User: The target is a DUF3081 domain-containing protein from Gammaproteobacteria: MSLSQHLFVFNHVLSKGKKHDDKYHLDGLTAWHDIDGYTCYLGYRDLVMTLMFHGRFSYEYQDRIVYNDFNSLVMGIFRRLSSNSIVG

The starting antibody Fv, numbered sequentially along each chain, is: VH: QVQLVESGPGLVQPSQSLSITCTVSGFSSDLTLDHWVRQSPGKGLEWLGVIIGDRIRAYNAAFISRLSITKDNSKSQVFFKMNSLQPNDTAVYYCDRQDWVNYDFQYWGQGTLVTVSA VL: DVLMTQSPLSLPVSLGDQASISCRSSQTLSHSSGYNSFEWYLQKPGQSPKLLIYKISNRAYGVPDRFSGSGSGTDFTLKISRVEAEDLGVYYCFQTLGNKRTFGGGTKLEIK

Advisor: Every structure and effect here comes from comparing computed predictions, not from measurement.

User: How would binding shift with heavy I56M, heavy D99N and light G98E?

Advisor: It would likely weaken. Heavy M56 keeps isoleucine's contacts with target F10, L14 and H33 and adds C40. Heavy N99 loses a faint contact with target F53, and light position 98 still only grazes target D36. These small changes don't explain the decline.

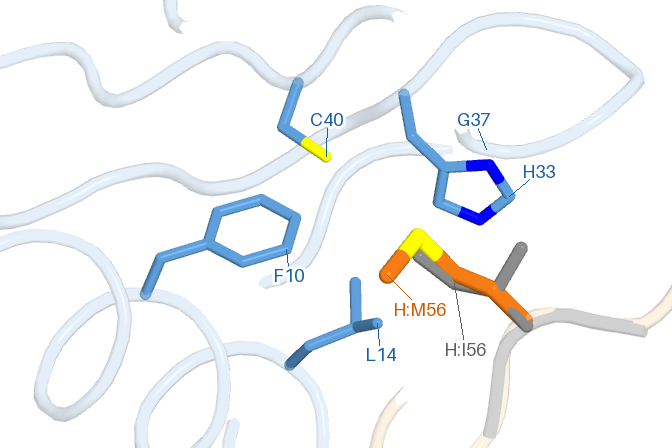
Heavy I56M near target F10, L14, H33 and C40, with the old side chain gray, the new orange and target residues blue. Throughout, dashed lines are the polar contacts of just the one model drawn; the discussion ignores those that don't recur across predictions.

User: If heavy D30S, heavy D54Y and light Y35R were made, would binding suffer?

Advisor: Yes, predicted binding suffers. Light R35 gains salt bridges to target D34 and D36, but heavy Y54 loses side-chain hydrogen bonds to target N11 and S15, and heavy S30 withdraws from target S4 and F8. Those losses along the helix may outweigh the charge pairing.

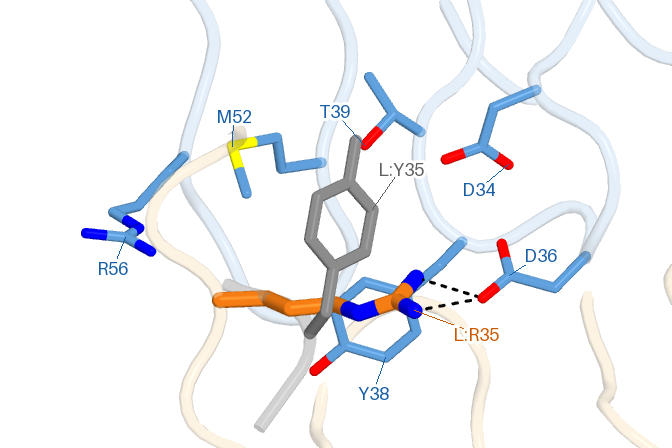
Light Y35R near target D34, D36 and Y38.

User: Heavy R55I, D99K and V101L: keep or toss?

Advisor: Toss; modelled binding worsens. Heavy I55 cannot make arginine's hydrogen bond to the target S15 backbone. Heavy L101 moves from target G55 to L3, S4 and L7, while heavy K99 finds no stable partner. No single mutation can be blamed.

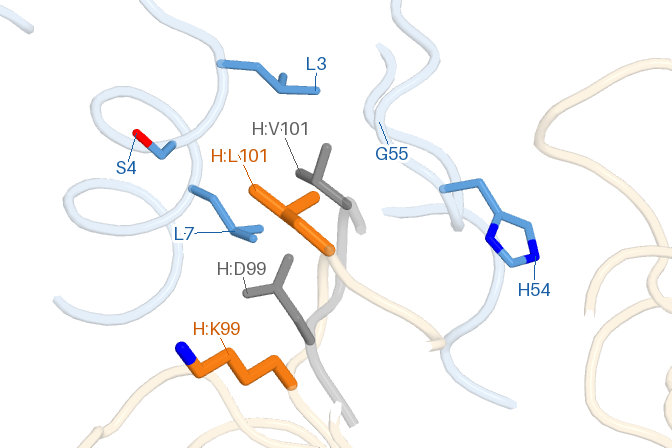
Heavy V101L and D99K near target L3, S4, L7 and G55.

User: Briefly, how do heavy I52N and light R101L change binding?

Advisor: They erode predicted binding severely. In the baseline, heavy I52 rests against target G37 and Y38, and light R101 hydrogen-bonds to that tyrosine. The variant cannot be placed reliably, so lost support around target Y38 is only an inference.

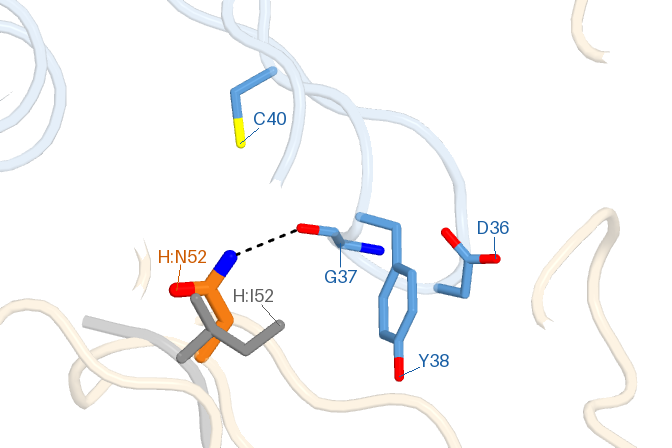
Heavy I52N near target G37 and Y38.

User: Are heavy D30T, L33N and G53T bad news for binding?

Advisor: Yes, very bad news in the prediction, with no dependable complex. Heavy L33 normally lies against target Y38 and F53, and polar asparagine may suit those rings poorly. The other mutations, at positions facing the target helix, could also contribute.

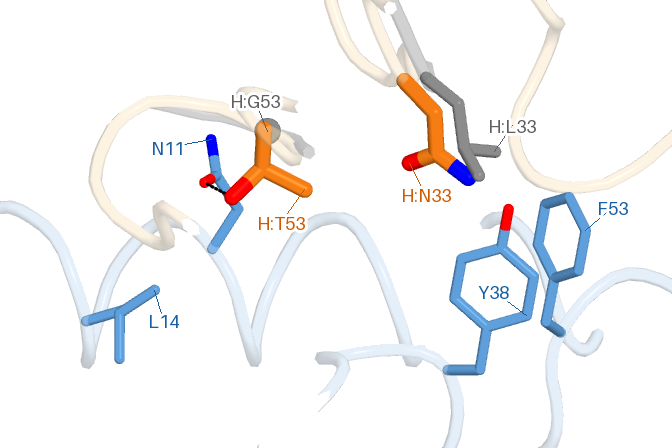
Heavy L33N and G53T near target N11, Y38 and F53.

User: What would heavy G53P with light Y35A do to binding?

Advisor: It would probably weaken greatly, and the docking becomes uncertain. Alanine removes the light-chain ring that meets target Y38, while proline might distort the CDR-H2 backbone beside target N11.

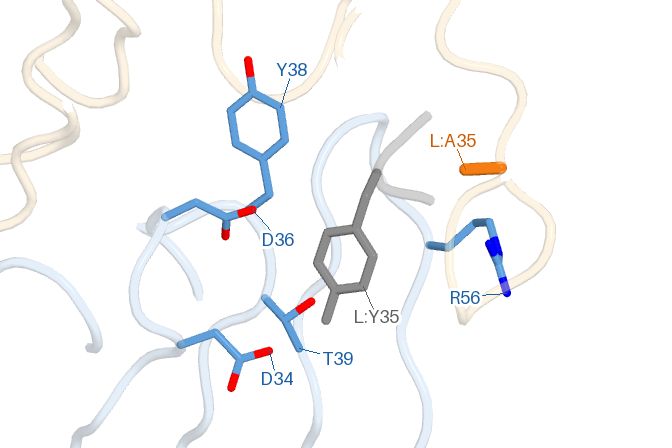
Light Y35A, overlaid on the baseline pose, near target D36, Y38 and T39.

User: Would binding suffer with heavy R55M and light S32R?

Advisor: No, it is expected to hold steady. Heavy M55 still touches target L14 and S15 but loses the hydrogen bond to the S15 backbone. Light R32 gives a previously idle position a salt bridge to target D34. Gain and loss may cancel, and the baseline stays.

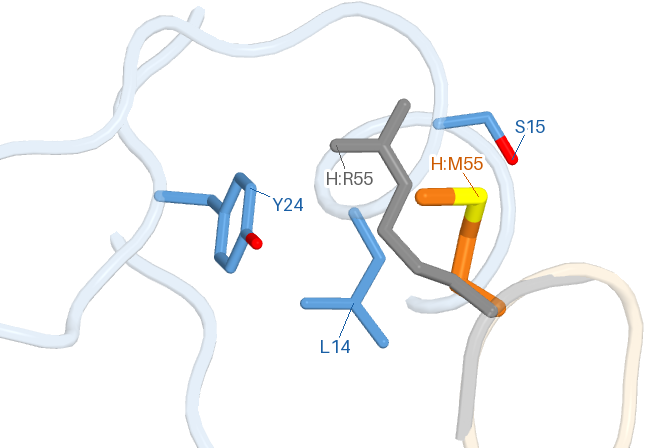
Heavy R55M near target L14 and S15.

User: Keep or toss heavy R57G with light Y35W?

Advisor: Toss; computed binding worsens. The larger light W35 reaches target F53 and H54 as well as Y38, but heavy Q98 loses target F53, and heavy G57 gives up a glancing contact with target I35. The new ring may displace useful contacts, or glycine may loosen CDR-H2.

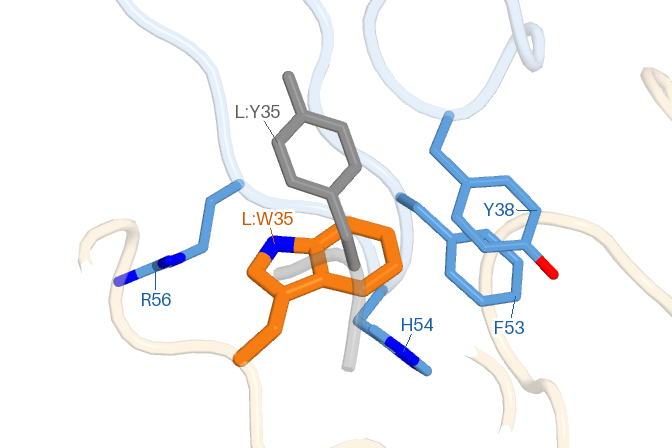
Light Y35W near target Y38, F53 and H54, with the old binder overlaid on the new pose.

User: What do heavy R55G and light N99D do?

Advisor: They sharply erode expected binding, leaving no trustworthy pose. Glycine removes the side chain that meets target L14 and S15, and light D99 puts a negative charge near target D36, where repulsion is plausible.

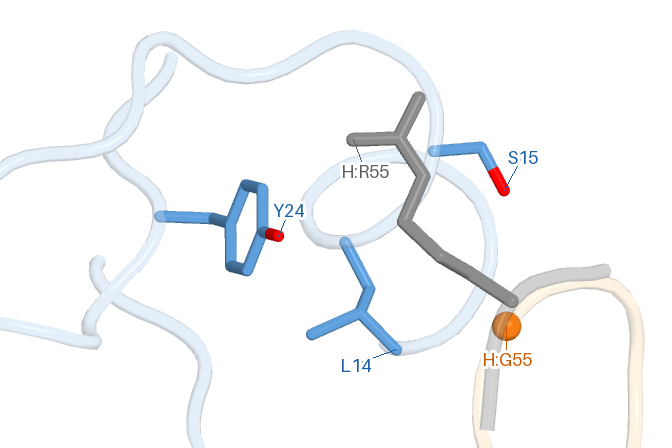
Heavy R55G, overlaid on the baseline pose, near target L14 and S15.

User: Is heavy I56F with light S33D and Y35K bad news?

Advisor: Yes, predicted binding falls steeply. Phenylalanine may crowd the site heavy I56 occupies among target F10, L14 and H33, and light Y35K removes a ring from beside target Y38. Without a reliable structure, both explanations are tentative.

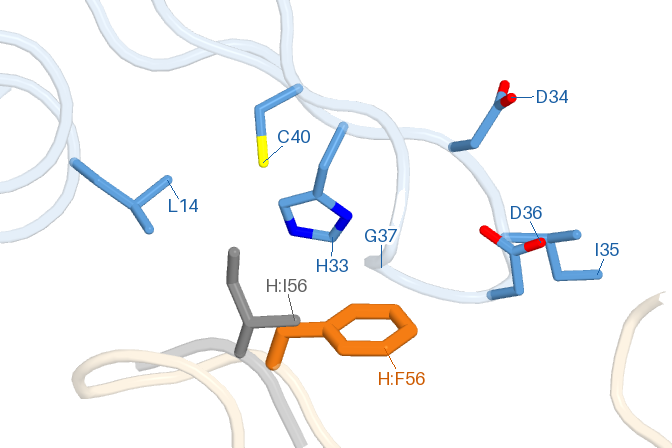
Heavy I56F near target L14, H33 and C40.

User: How would binding shift with heavy D30T and light R101K?

Advisor: It would probably strengthen. Light K101 stays against target Y38 but trades arginine's hydrogen bond there for a salt bridge to target D36. Heavy T30 lets go of target S4 and F8. The charge pair is a plausible cause, though not isolated, and both mutations enter the baseline.

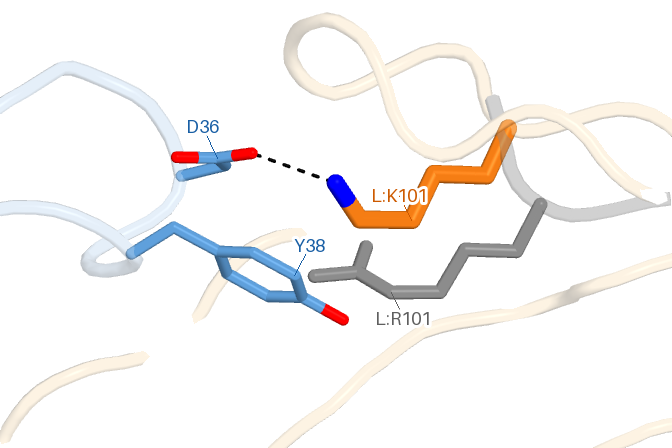
Light R101K near target D36 and Y38.

User: If heavy D54T and light K101R were made, would binding suffer?

Advisor: Yes, modelled binding suffers badly. Heavy T54 loses aspartate's hydrogen bonds to target N11 and only brushes S15. Light R101 hydrogen-bonds to target Y38 and the D36 backbone but lacks lysine's salt bridge. Two polar anchors seem to be disturbed together.

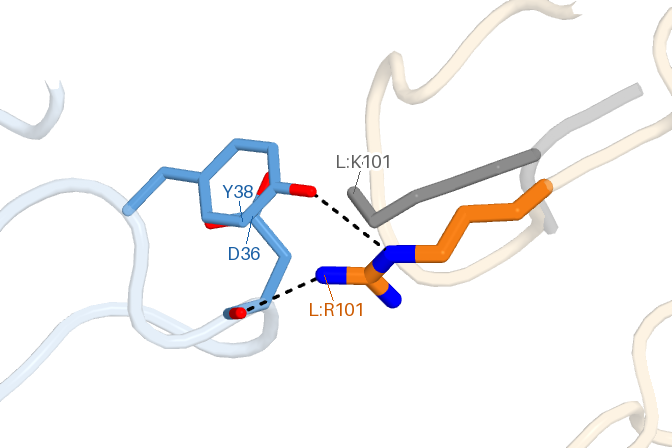
Light K101R near target D36 and Y38.

User: Heavy D54S, heavy Y103F and light Y35W: keep or toss?

Advisor: Toss; predicted binding declines. Heavy S54 keeps the hydrogen bonds to target N11 but fits less snugly, and heavy F103 retains target F53 and H54. Light W35 exchanges target Y38 for F53. This tryptophan appears in another weaker variant, though never alone.

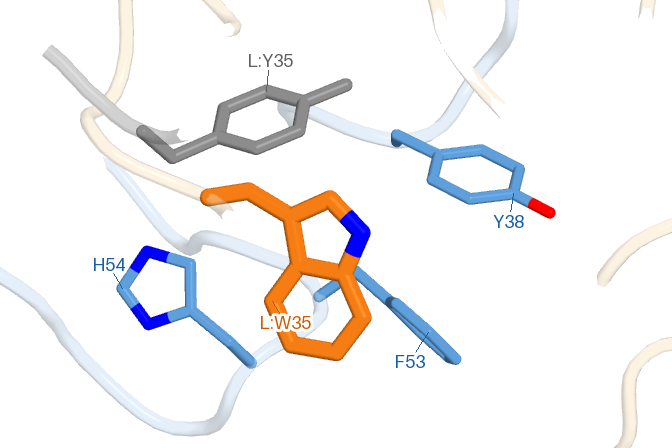
Light Y35W near target Y38, F53 and H54.

User: Explain briefly how heavy H35W and light N99R change binding.

Advisor: They leave computed binding about as is. Heavy W35 turns a faint contact with target Y38 into a hydrogen bond, and light R99 settles against target I35. However, heavy Q98 and W100 both lose target F53, perhaps offsetting the gains. Neither mutation is carried forward.

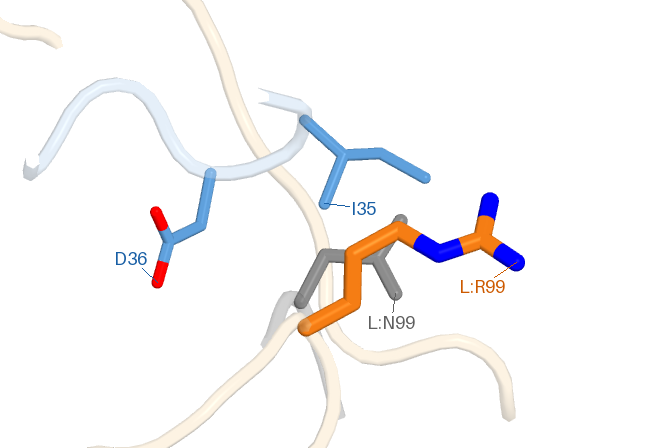
Light N99R near target I35 and D36.

User: Are heavy Y103P and light S33H bad news?

Advisor: No, they are good news for predicted binding. Light H33 keeps serine's contact with target M52, adds T39 and makes a backbone hydrogen bond to target R56. Heavy P103 retains target H54 but releases F53. A broader hold on the target's strands may explain the gain, and both mutations join the baseline.

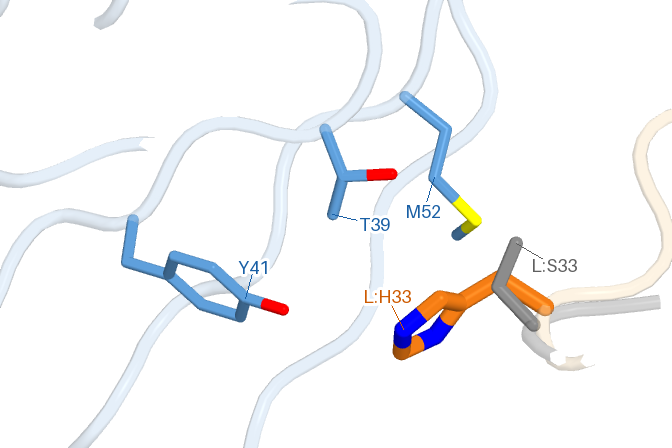
Light S33H near target T39, Y41 and M52.

User: How would binding respond to heavy G53L, heavy W100F and light S37F?

Advisor: It would probably strengthen. Heavy L53 lies against target F10 and N11, where glycine hardly reached. Heavy F100 keeps target L7, C40, M52, F53 and the backbone hydrogen bond with H54, but gives up G37, Y38 and L51. Light F37 newly meets target Y38, M52 and F53, so two rings may cover this hydrophobic patch better than one tryptophan. All three enter the baseline.

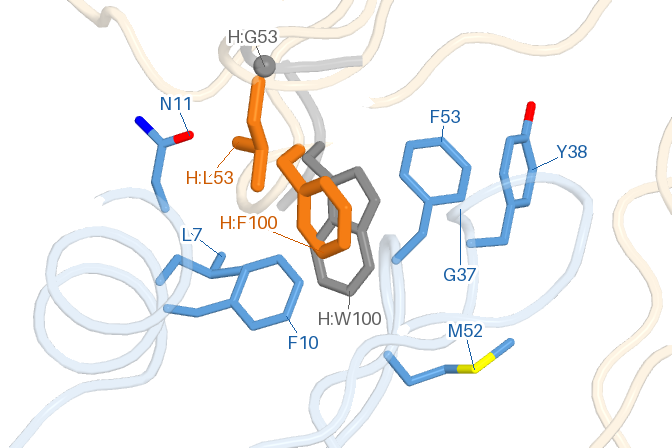
Heavy W100F and G53L near target L7, F10, N11, M52 and F53.

User: Would heavy I52P and F100N hurt binding?

Advisor: Yes, a large loss is predicted. Heavy N100 preserves the backbone bond with target H54 but loses C40 and M52, and heavy P52 leaves target G37 and Y38 for F53. The backbone bond apparently cannot make up for lost nonpolar packing.

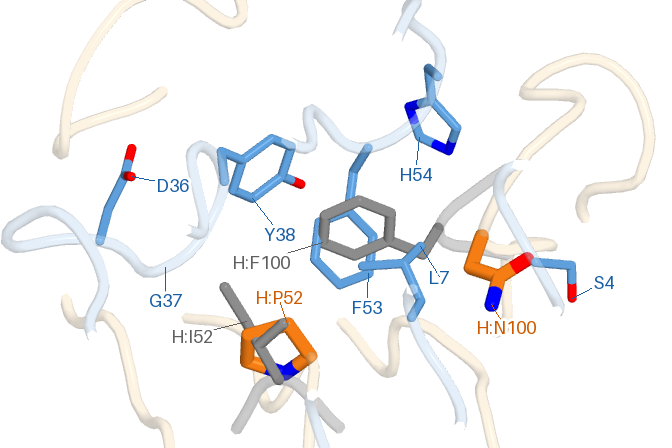
Heavy F100N and I52P near target L7, G37, Y38, F53 and H54.

User: Which design comes out best, and what does this target want?

Advisor: The best carries heavy D30T, G53L, W100F and Y103P with light S33H, S37F and R101K, and is predicted to bind far better than the start: VH: QVQLVESGPGLVQPSQSLSITCTVSGFSSTLTLDHWVRQSPGKGLEWLGVIILDRIRAYNAAFISRLSITKDNSKSQVFFKMNSLQPNDTAVYYCDRQDFVNPDFQYWGQGTLVTVSA VL: DVLMTQSPLSLPVSLGDQASISCRSSQTLSHSHGYNFFEWYLQKPGQSPKLLIYKISNRAYGVPDRFSGSGSGTDFTLKISRVEAEDLGVYYCFQTLGNKKTFGGGTKLEIK

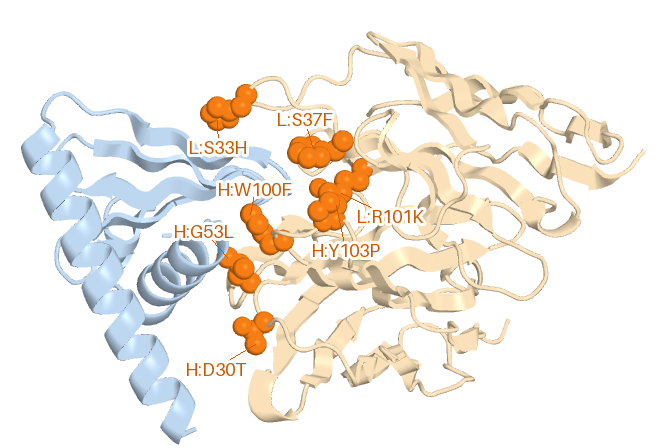
The final complex, with the target pale blue, the binder pale orange and side chains that differ from the start as orange spheres.

Because mutations come in groups, individual preferences are inferences. The predictions favor hydrophobic cover of target Y38, M52 and F53, with aromatics at heavy 100 and light 37, supported by aliphatic heavy L33 and I52. Along the target helix, they favor nonpolar heavy L31, L53 and I56.

Around that core, they favor heavy D54 hydrogen-bonding to target N11 and the heavy 100 backbone pairing with target H54. Histidine at light 33 and lysine at light 101 also accompany gains, although the histidine's contacts and the lysine's salt bridge do not persist in the final model.

They disfavor variants that put asparagine at heavy 33, 52 or 100, put proline or a new glycine in CDR-H2, or replace heavy D54 or light Y35. Extra contacts or salt bridges alone do not ensure better predicted binding.